Designing an antibody against a Flavobacteriales HTH domain-containing protein

This site on an HTH domain-containing protein from Flavobacteriales mixes charged and polar groups with exposed leucine and aromatic side chains. A binder has to cover the oily patches while replacing the hydrogen bonds that polar groups lose when water is pushed aside. The binder here is an antibody Fv with chains VH and VL, each numbered sequentially rather than by an antibody scheme. All structures and binding outcomes below are computed predictions, not measurements.

The target sequence: MDIRIIIRIHNLVHIQQTGSPKSLAENLKLSERMVYHYLNYMKLEMNAPIVYNFKKQSYCYTEDAGFCFVRN

The starting design: VH: QVQLVQSGAELKKPGSSVKVSCKASGYLVFDQATNWVKQAPGQGLEWIGRILESLGKIHYNQDFKDKATLTVDKSTNTAYMELSSLRSEDTAVYYCARGKFGWLLDWGQGTLVTVSS VL: DIQMTQSPSTLSASVGDRVTITCKASENVVDQLSWYQQKPGKAPKLLIYGGTLLKTGVPSRFSGSGSGTDFTLTISSLQPDDFATYYCGQMQNYPWTFGQGTKVEVK

Modelled complex:
């Protein structure tokens, strides 16, 4: 896992501007599979409360958790 | 290693209640979600709800909101599910499971609740 | 609620067979789909999360594919330990929902 990519994903999730999984992959210059891999890593290993929001067309931190990995 | 150990089988009469326990080791139940899943005899899996006590969040499947009550006892590292007003269709094996954001990573061994007249 | 439909409901197979189980979601779940294995009298066991990611300790003959609404679990060469019931589940939207299960049994 490249920490620089994790930080970029965090920043985009935080401001709710990731785009769709495809758009995020294009932005990061990764495959969609690799984007899913990063997101699932952040969710499982870093307890990041990330959910895809179809209305916003972005991954978002859920208000249920009140977390982001930066607060750890 | 993560482990969830559930209370033993229960034989109950209609109209009574039952409280199933799920004692966790290897992690703090206060800090991670505990999910509950129903499996009626010969049937598939049905999600009942989840509790994440550190954030004060409880989510119920609407089908169970008047049936199940989820709680956590931080001091004993134990999650509980209470089923009220038991009926014959409540006969099932009930599982607790550690959830990391929806993924049901580790499961208890199951608790058979039998409701018979 | 998101409904999960598995196919087939029952599958008869022999050791060494390639087994394919499909799961269709009624709504787009992106990659938020998991596969579980359950043997009689035992709790379910997580095999695949995130649609395609193998949980640590699960044999590499298991694989998952798909995203969106159409997902597949594949067992490349069925082993005696693999006769079981398999469930898909989605964790994109509450309530979490499962497929009805696919029983893989001895031919």
């Amino acid at each position: 896992m490249d920490i620089r990519i994790i930080i970029r994903i965090h920043n985009l999730v935080h401001i709710q501007q990731t785009g769709s999984p495809k758009s995020l992959a294009e932005n990061l210059k990764l495959s969609e599979r690799m984007v899913y891999h990063y997101l699932n890593y952040m969710k499982l290993e870093m307890n990041a409360p990330i959910v895809y929001n179809f209305k916003k067309q972005s991954y978002c931190y859920t208000e249920d958790a009140g977390f982001c990995f930066v607060r750890n | 290693q993560v482990q969830l150990v559930q209370s033993g089988a229960e034989l109950k009469k209609p109209g009574s209640s039952v409280k199933v326990s799920c004692k966790a080791s290897g992690y703090l139940v206060f800090d991670q979600a505990t999910n509950w899943v129903k499996q009626a005899p010969g049937q598939g899996l049905e999600w009942i709800g989840r509790i994440l006590e550190s954030l004060g969040k409880i989510h119920y499947n609407q089908d169970f909101k008047d049936k199940a009550t989820l709680t956590v006892d931080k001091s004993t590292n134990t999650a509980y599910m209470e089923l009220s007003s038991l009926r014959s269709e409540d006969t099932a094996v009930y599982y607790c499971a550690r959830g990391k954001f929806g993924w049901l990573l580790d499961w208890g061994q199951g608790t058979l609740v039998t409701v018979s007249s | 609620d998101i409904q999960m439909t598995q196919s087939p409901s029952t599958l008869s197979a022999s050791v060494g067979d390639r087994v394919t189980i499909t799961c269709k979601a009624s709504e787009n779940v992106v990659d938020q789909l998991s596969w579980y294995q359950q043997k009689p009298g035992k709790a379910p066991k997580l095999l695949i999360y995130g649609g395609t990611l193998l949980k640590t300790g699960v044999p590499s003959r298991f694989s998952g594919s798909g995203s969106g609404t159409d997902f597949t679990l594949t067992i490349s060469s069925l082993q005696p330990d693999d006769f079981a019931t398999y469930y898909c589940g989605q964790m994109q939207n509450y309530p979490w929902t499962f497929g009805q299960g696919t029983k893989v049994e001895v031919k």

Each candidate is made from the best design so far and compared with it.

What happens with methionine in place of VH Leu55 and asparagine in place of VH His59? The leucine rests on target Ala65, and the histidine touches and hydrogen-bonds to target Asp64. The pair is expected to hurt. No reliable binding arrangement emerges, so neither mutation can be singled out.

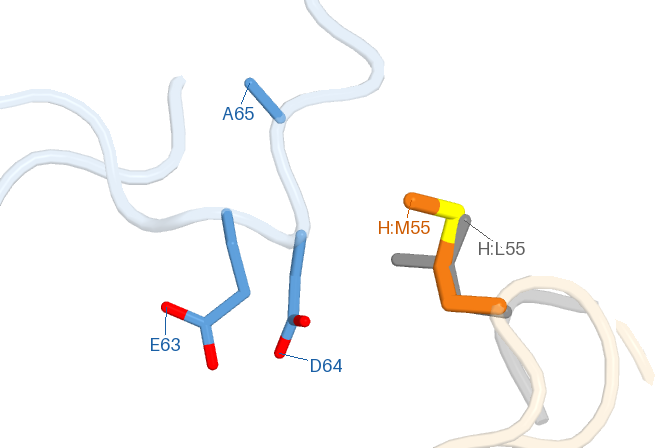
Methionine (orange) in place of VH Leu55 (gray), with target Glu63, Asp64 and Ala65 (blue). The close-ups each come from a single predicted structure, whose polar contacts are dashed; only those that persist from model to model count as bonds in the text.

What about asparagine in place of VL Gln92, which hydrogen-bonds to the backbone of target Tyr52? The modelled interface deteriorates, and the antibody's placement becomes uncertain. Asparagine keeps the amide but is one carbon shorter, so it may not reach.

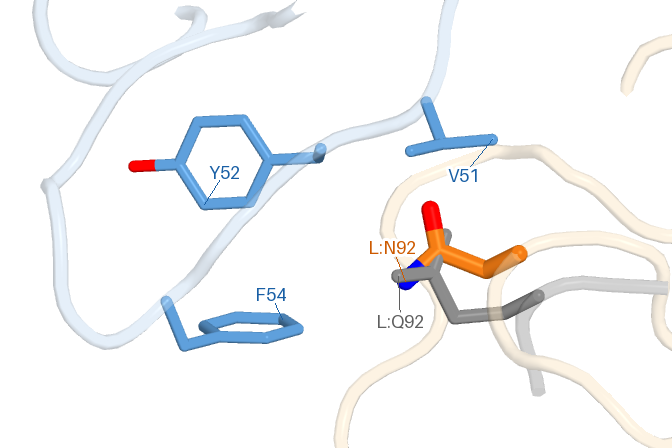
Asparagine in place of VL Gln92, near target Val51, Tyr52 and Phe54.

How do arginine in place of VH Lys57 and leucine in place of VL Asn28 fare? The original residues touch target Asp64 and Phe54, respectively. This candidate is predicted to destabilize the complex, and it yields no dependable contacts to explain why.

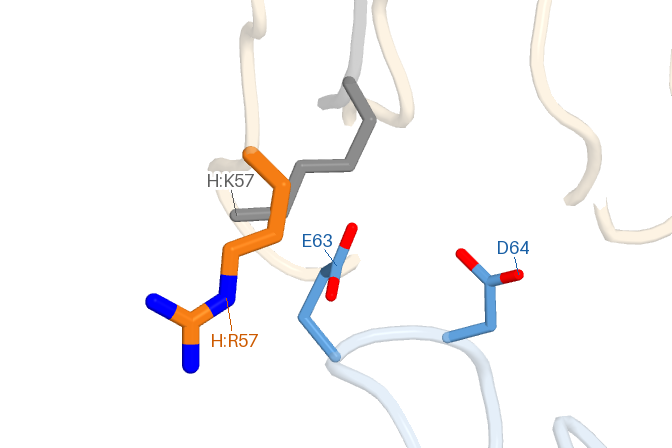
Arginine in place of VH Lys57, near target Glu63 and Asp64.

What does aspartate do in place of VL Gln32, a hydrogen-bond partner of target Lys43? It is expected to hurt, leaving the binding geometry unresolved. Opposite charges attract, but the shorter side chain may meet the lysine poorly.

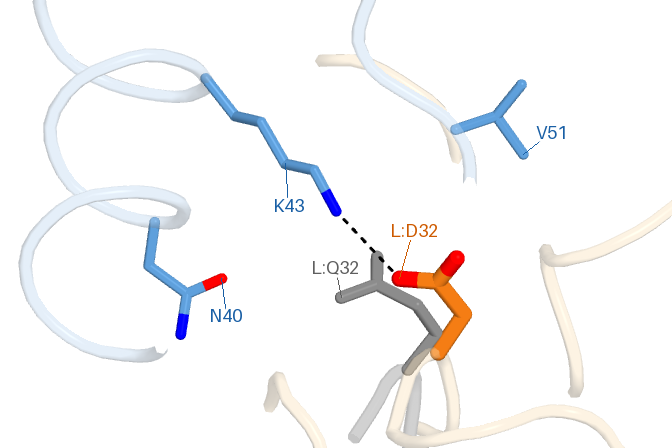
Aspartate in place of VL Gln32, with target Asn40, Lys43 and Val51.

And tyrosine in place of VL Gln32, that same partner of target Lys43? The modelled interface deteriorates, with no settled arrangement. Since both a short acid and a large ring fall behind, glutamine's length and neutral amide probably suit this spot.

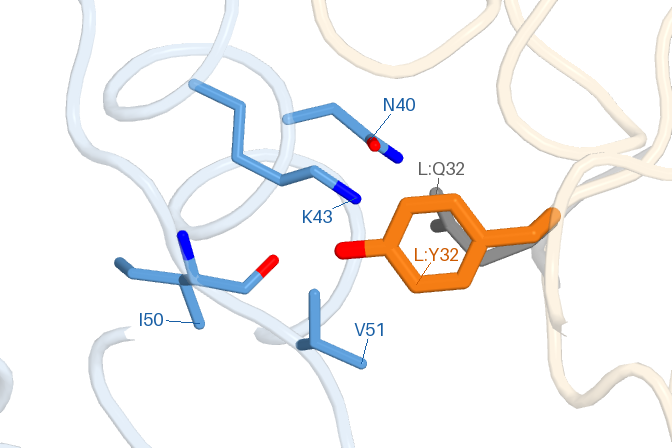
Tyrosine in place of VL Gln32, overlaid on the earlier complex near target Asn40, Lys43, Ile50 and Val51.

What follows from valine in place of VL Thr52 and serine in place of VL Leu53? In this CDR-L2 pair, the threonine has no steady target contact and the leucine lies against target Asn40. The modelled interface improves greatly, and both mutations are carried forward.

The valine sits against target Arg33, Tyr36 and His37, while the serine hydrogen-bonds to target His37 and Asn40. VL Tyr49 gains packing and a backbone hydrogen bond with that asparagine, and VL Val30 reaches target Pro21. In exchange, VL Asp31 loses its bond to target Asn40, and VH Lys100 its packing on target Leu44. A small hydroxyl side chain plausibly suits this polar helix face better than leucine, though either mutation could drive the gain.

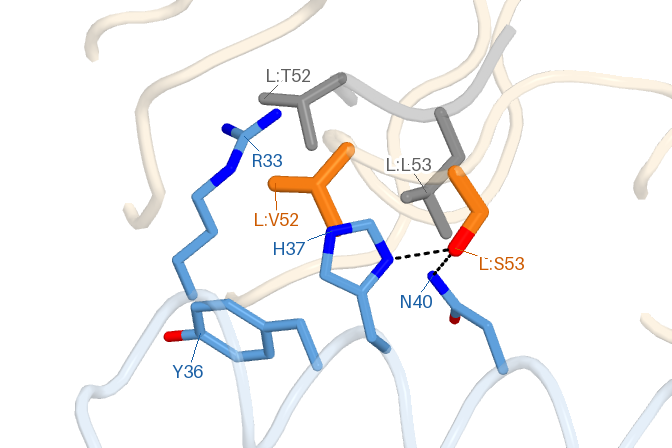
Valine and serine in place of VL Thr52 and Leu53, beside target Arg33, Tyr36, His37 and Asn40.

What if tryptophan stands in place of VH Phe101, and tyrosine in place of VL Val52? The phenylalanine touches target Lys43, Ala48 and Pro49, and the valine target Arg33, Tyr36 and His37. Together they are predicted to destabilize the complex. Tryptophan keeps only target Lys43, while tyrosine touches target Arg33 and bonds to the backbone there and at His37. VL Tyr49 loses target Asn40, although VL Asp31 regains it. The larger rings may shift the antibody out of its close fit.

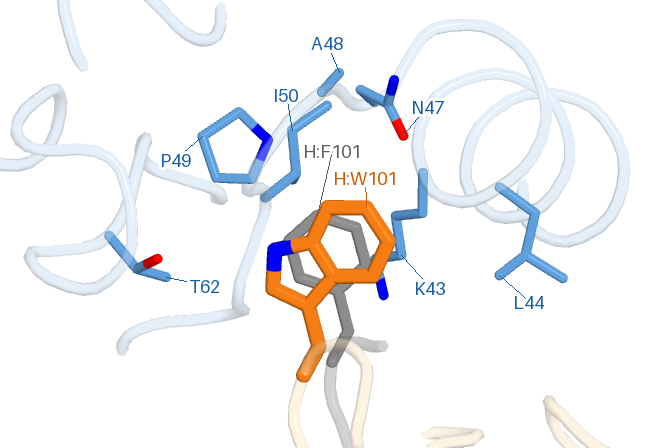
Tryptophan in place of VH Phe101, with target residues including Lys43, Ala48 and Pro49.

How does CDR-H3 respond to arginine in place of VH Lys100 and asparagine in place of VH Phe101? The lysine hydrogen-bonds to target Asn47 and the Leu44 backbone, while the ring covers target Lys43, Ala48 and Pro49. The pair is expected to help, and this becomes the best design so far.

Arginine keeps the backbone bond and lies against target Leu44 and Asn47. Asparagine hydrogen-bonds to the target backbone at Lys43, Ala48 and Ile50. Elsewhere, VL Asp31 gains a salt bridge to target Lys43 and a hydrogen bond to target Tyr59. An amide can satisfy exposed backbone groups as a phenyl ring cannot, which may explain part of the gain, but its effect is not separated from the arginine's.

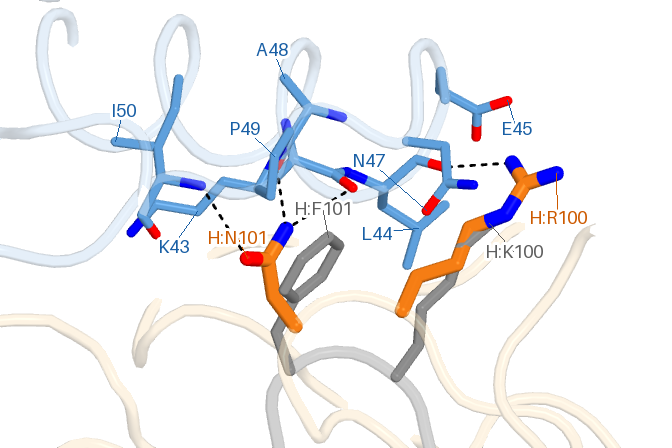
Arginine and asparagine in place of VH Lys100 and Phe101, near target Lys43, Leu44, Asn47, Ala48 and Ile50.

What comes of lysine in place of VH Arg50 and threonine in place of VH Asn101? The arginine forms a salt bridge with target Glu63, and the asparagine makes the backbone bonds just described. The modelled interface deteriorates sharply, with no trustworthy placement. Both replacements are shorter and may miss the old partners.

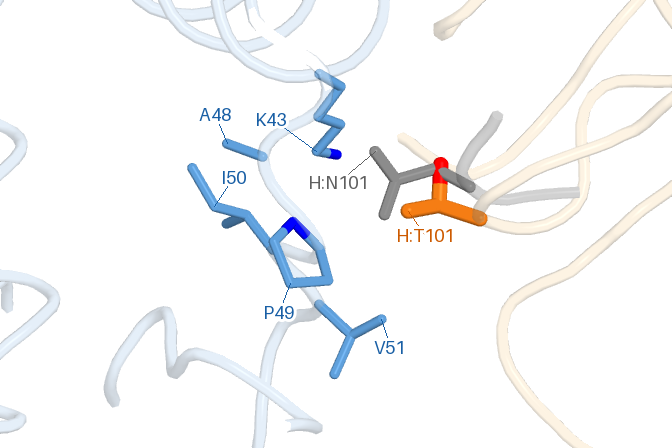
Threonine in place of VH Asn101, near target Lys43, Ala48 and Ile50.

What is the effect of isoleucine in place of VH Trp103, whose ring spans target Asn40, Lys43 and Leu44? It is predicted to destabilize the complex. Isoleucine reaches only the leucine, suggesting that breadth matters here as well as hydrophobicity.

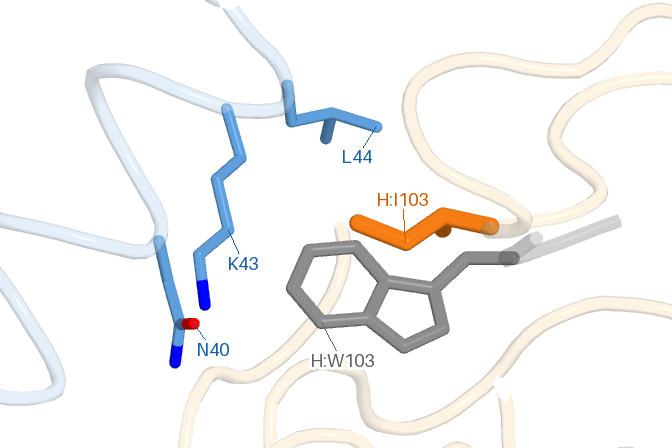
Isoleucine in place of VH Trp103, with target Asn40, Lys43 and Leu44.

How does asparagine fare in place of VL Gly50, whose backbone hydrogen-bonds to target Asn40? It is expected to hurt badly, and no clear binding arrangement remains. A side chain may crowd the target helix or alter a loop shape that glycine permits.

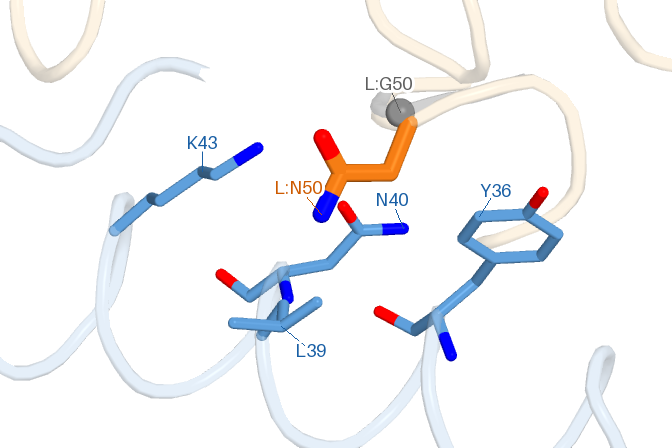
Asparagine in place of VL Gly50, overlaid on the earlier complex near target Tyr36, Leu39, Asn40 and Lys43.

What about threonine in place of VH Arg100 with serine in place of VL Gly50? The arginine engages target Leu44 and Asn47, and the glycine target Asn40. This candidate is predicted to destabilize the complex severely, leaving its geometry uncertain. That fits a need for glycine, although losing arginine's reach could also be responsible.

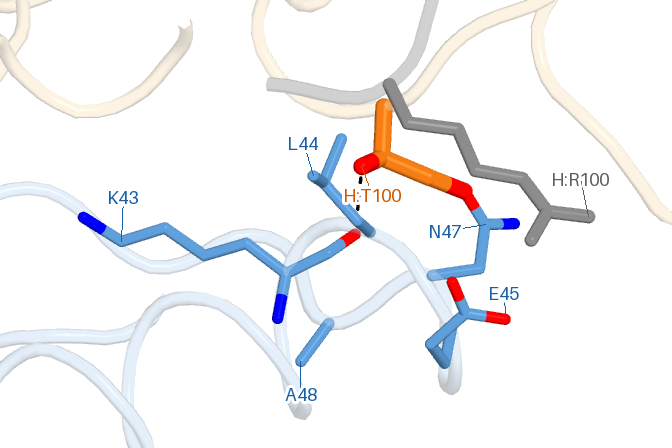
Threonine in place of VH Arg100, near target Leu44, Glu45 and Asn47.

What does lysine do in place of VH Ser54, a CDR-H2 residue with no steady target contact? It is predicted to stabilize the complex and is carried forward. The lysine has no consistent partner on the target either, so the contacts do not explain the gain.

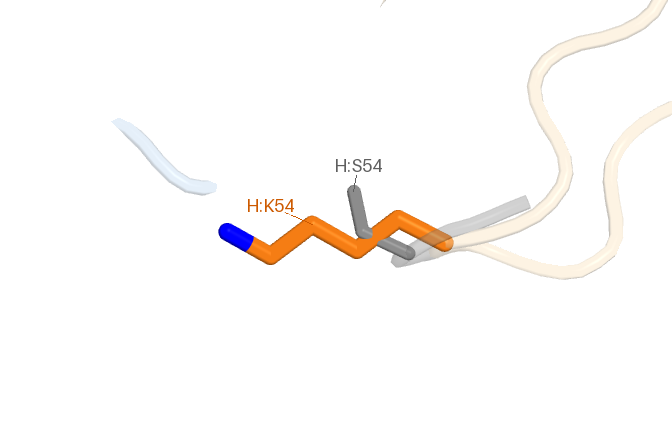
Lysine in place of VH Ser54, with no target residue close enough to draw.

What happens with valine in place of VH Leu104 and aspartate in place of VL Gln32? The leucine makes no regular target contact, while the glutamine bonds to target Lys43. The modelled interface deteriorates greatly. Valine also lacks a partner, aspartate only grazes the lysine, and VH Asn101 loses its bond to the target Ile50 backbone. Aspartate's earlier result alone makes it a likely contributor.

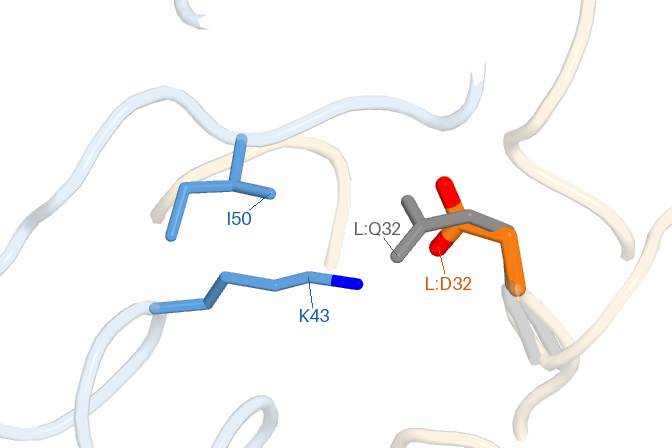
Aspartate in place of VL Gln32, with target Lys43 and Ile50.

How do aspartate in place of VH Leu52 and histidine in place of VL Asp31 perform? The leucine has no steady partner, whereas VL Asp31 pairs with target Lys43, touches target Tyr36 and bonds to target Tyr59. The combination is expected to hurt. The new aspartate makes no lasting contact. Histidine keeps the tyrosines and adds target Leu39 and Asn40, but the salt bridge disappears, as does the bond from VH Asn101 to target Ile50. These losses may outweigh the added contacts.

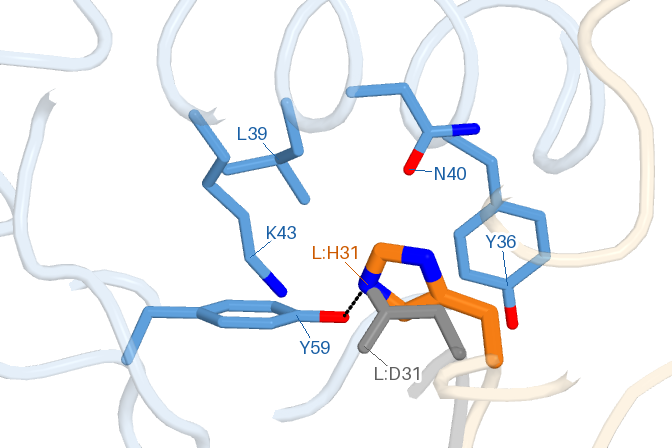
Histidine in place of VL Asp31, among target Tyr36, Leu39, Asn40, Lys43 and Tyr59.

With VH Lys54 present, what does isoleucine do in place of VH Trp103? The ring still covers target Asn40, Lys43 and Leu44. The modelled interface again deteriorates, and only the leucine contact survives, supporting the case for a broad ring.

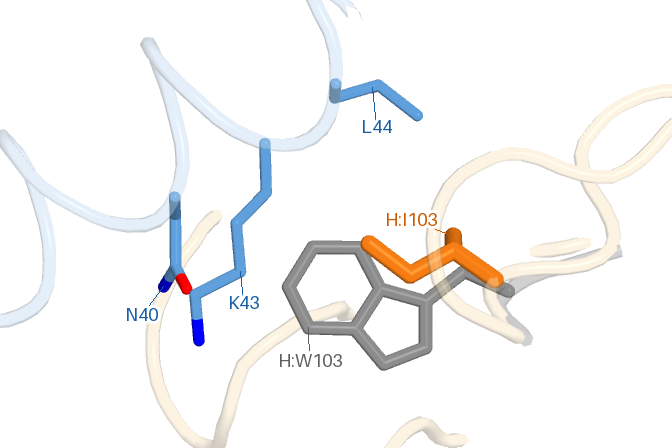
Isoleucine in place of VH Trp103, beside target Asn40, Lys43 and Leu44.

What results from arginine in place of VH Trp103 and serine in place of VL Tyr49? Both rings lie against target Asn40 and Leu44. The tryptophan also touches target Lys43, and the framework tyrosine's backbone bonds to target Asn40. The pair is expected to hurt greatly, with no dependable placement. Removing both rings probably strips hydrophobic cover from the target leucine.

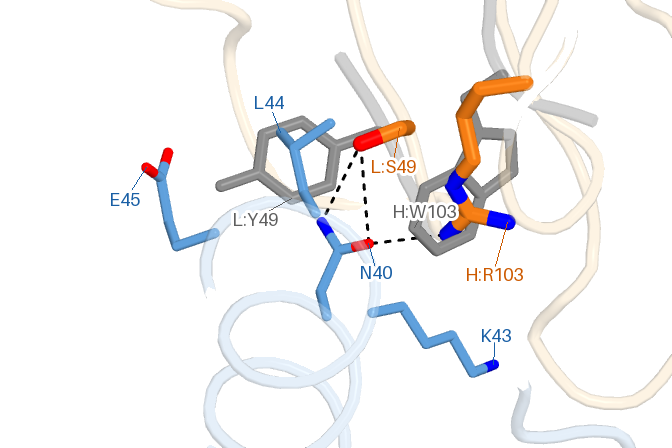
Arginine in place of VH Trp103 and serine in place of VL Tyr49, near target Asn40, Lys43, Leu44 and Glu45.

What about alanine in place of VL Gly51 and phenylalanine in place of VL Asn93? Neither original residue contacts the target steadily. The candidate is predicted to destabilize the complex. Alanine finds no partner and phenylalanine reaches target Phe54, but hydrogen bonds are lost from VL Gln32 to target Lys43 and from VH Asn101 to target Ile50. The new ring contact apparently does not repay that disturbance.

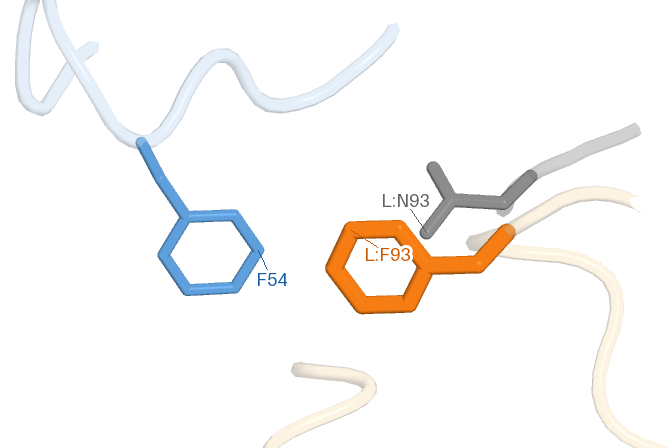
Phenylalanine in place of VL Asn93, with target Phe54.

The best design overall carries VH Lys54, Arg100 and Asn101 with VL Val52 and Ser53. Its modelled interface is much improved over the start and is predicted with confidence.

Its sequence: VH: QVQLVQSGAELKKPGSSVKVSCKASGYLVFDQATNWVKQAPGQGLEWIGRILEKLGKIHYNQDFKDKATLTVDKSTNTAYMELSSLRSEDTAVYYCARGRNGWLLDWGQGTLVTVSS VL: DIQMTQSPSTLSASVGDRVTITCKASENVVDQLSWYQQKPGKAPKLLIYGGVSLKTGVPSRFSGSGSGTDFTLTISSLQPDDFATYYCGQMQNYPWTFGQGTKVEVK

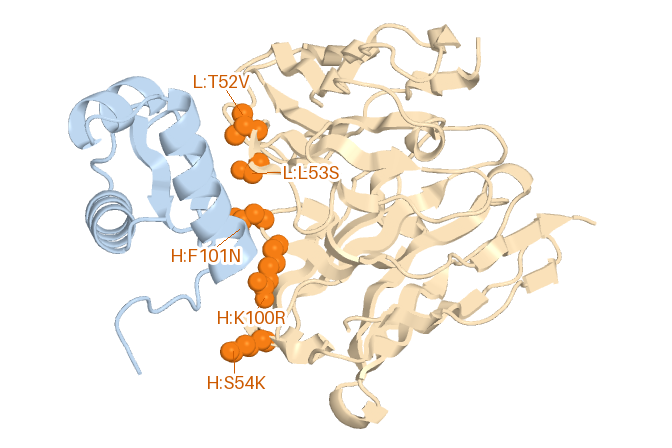
The whole final complex, with the target pale blue, the binder pale orange and the mutated side chains as orange spheres.

What does this target want from a binder? The predictions favor small residues against the helix bearing target His37 and Asn40: glycine at VL 50, and valine together with serine at VL 52 and 53. Around target Leu44 they favor broad rings, VH Trp103 and VL Tyr49. Along the adjoining target backbone they favor hydrogen-bonding side chains, the long VH Arg100 paired with the amide of VH Asn101. Target Lys43 is best met by an acid at VL 31 and glutamine at VL 32, and the target Tyr52 backbone by glutamine at VL 92. Lysine at VH 54 is favored for reasons that remain unclear.

The predictions argue against adding a side chain at VL 50, shortening those glutamines, shrinking the ring at VH 103, or placing larger rings at VH 101 and VL 52 together. Here, extra contacts are generally not expected to help when they cost the polar bonds around target Lys43 and Ile50.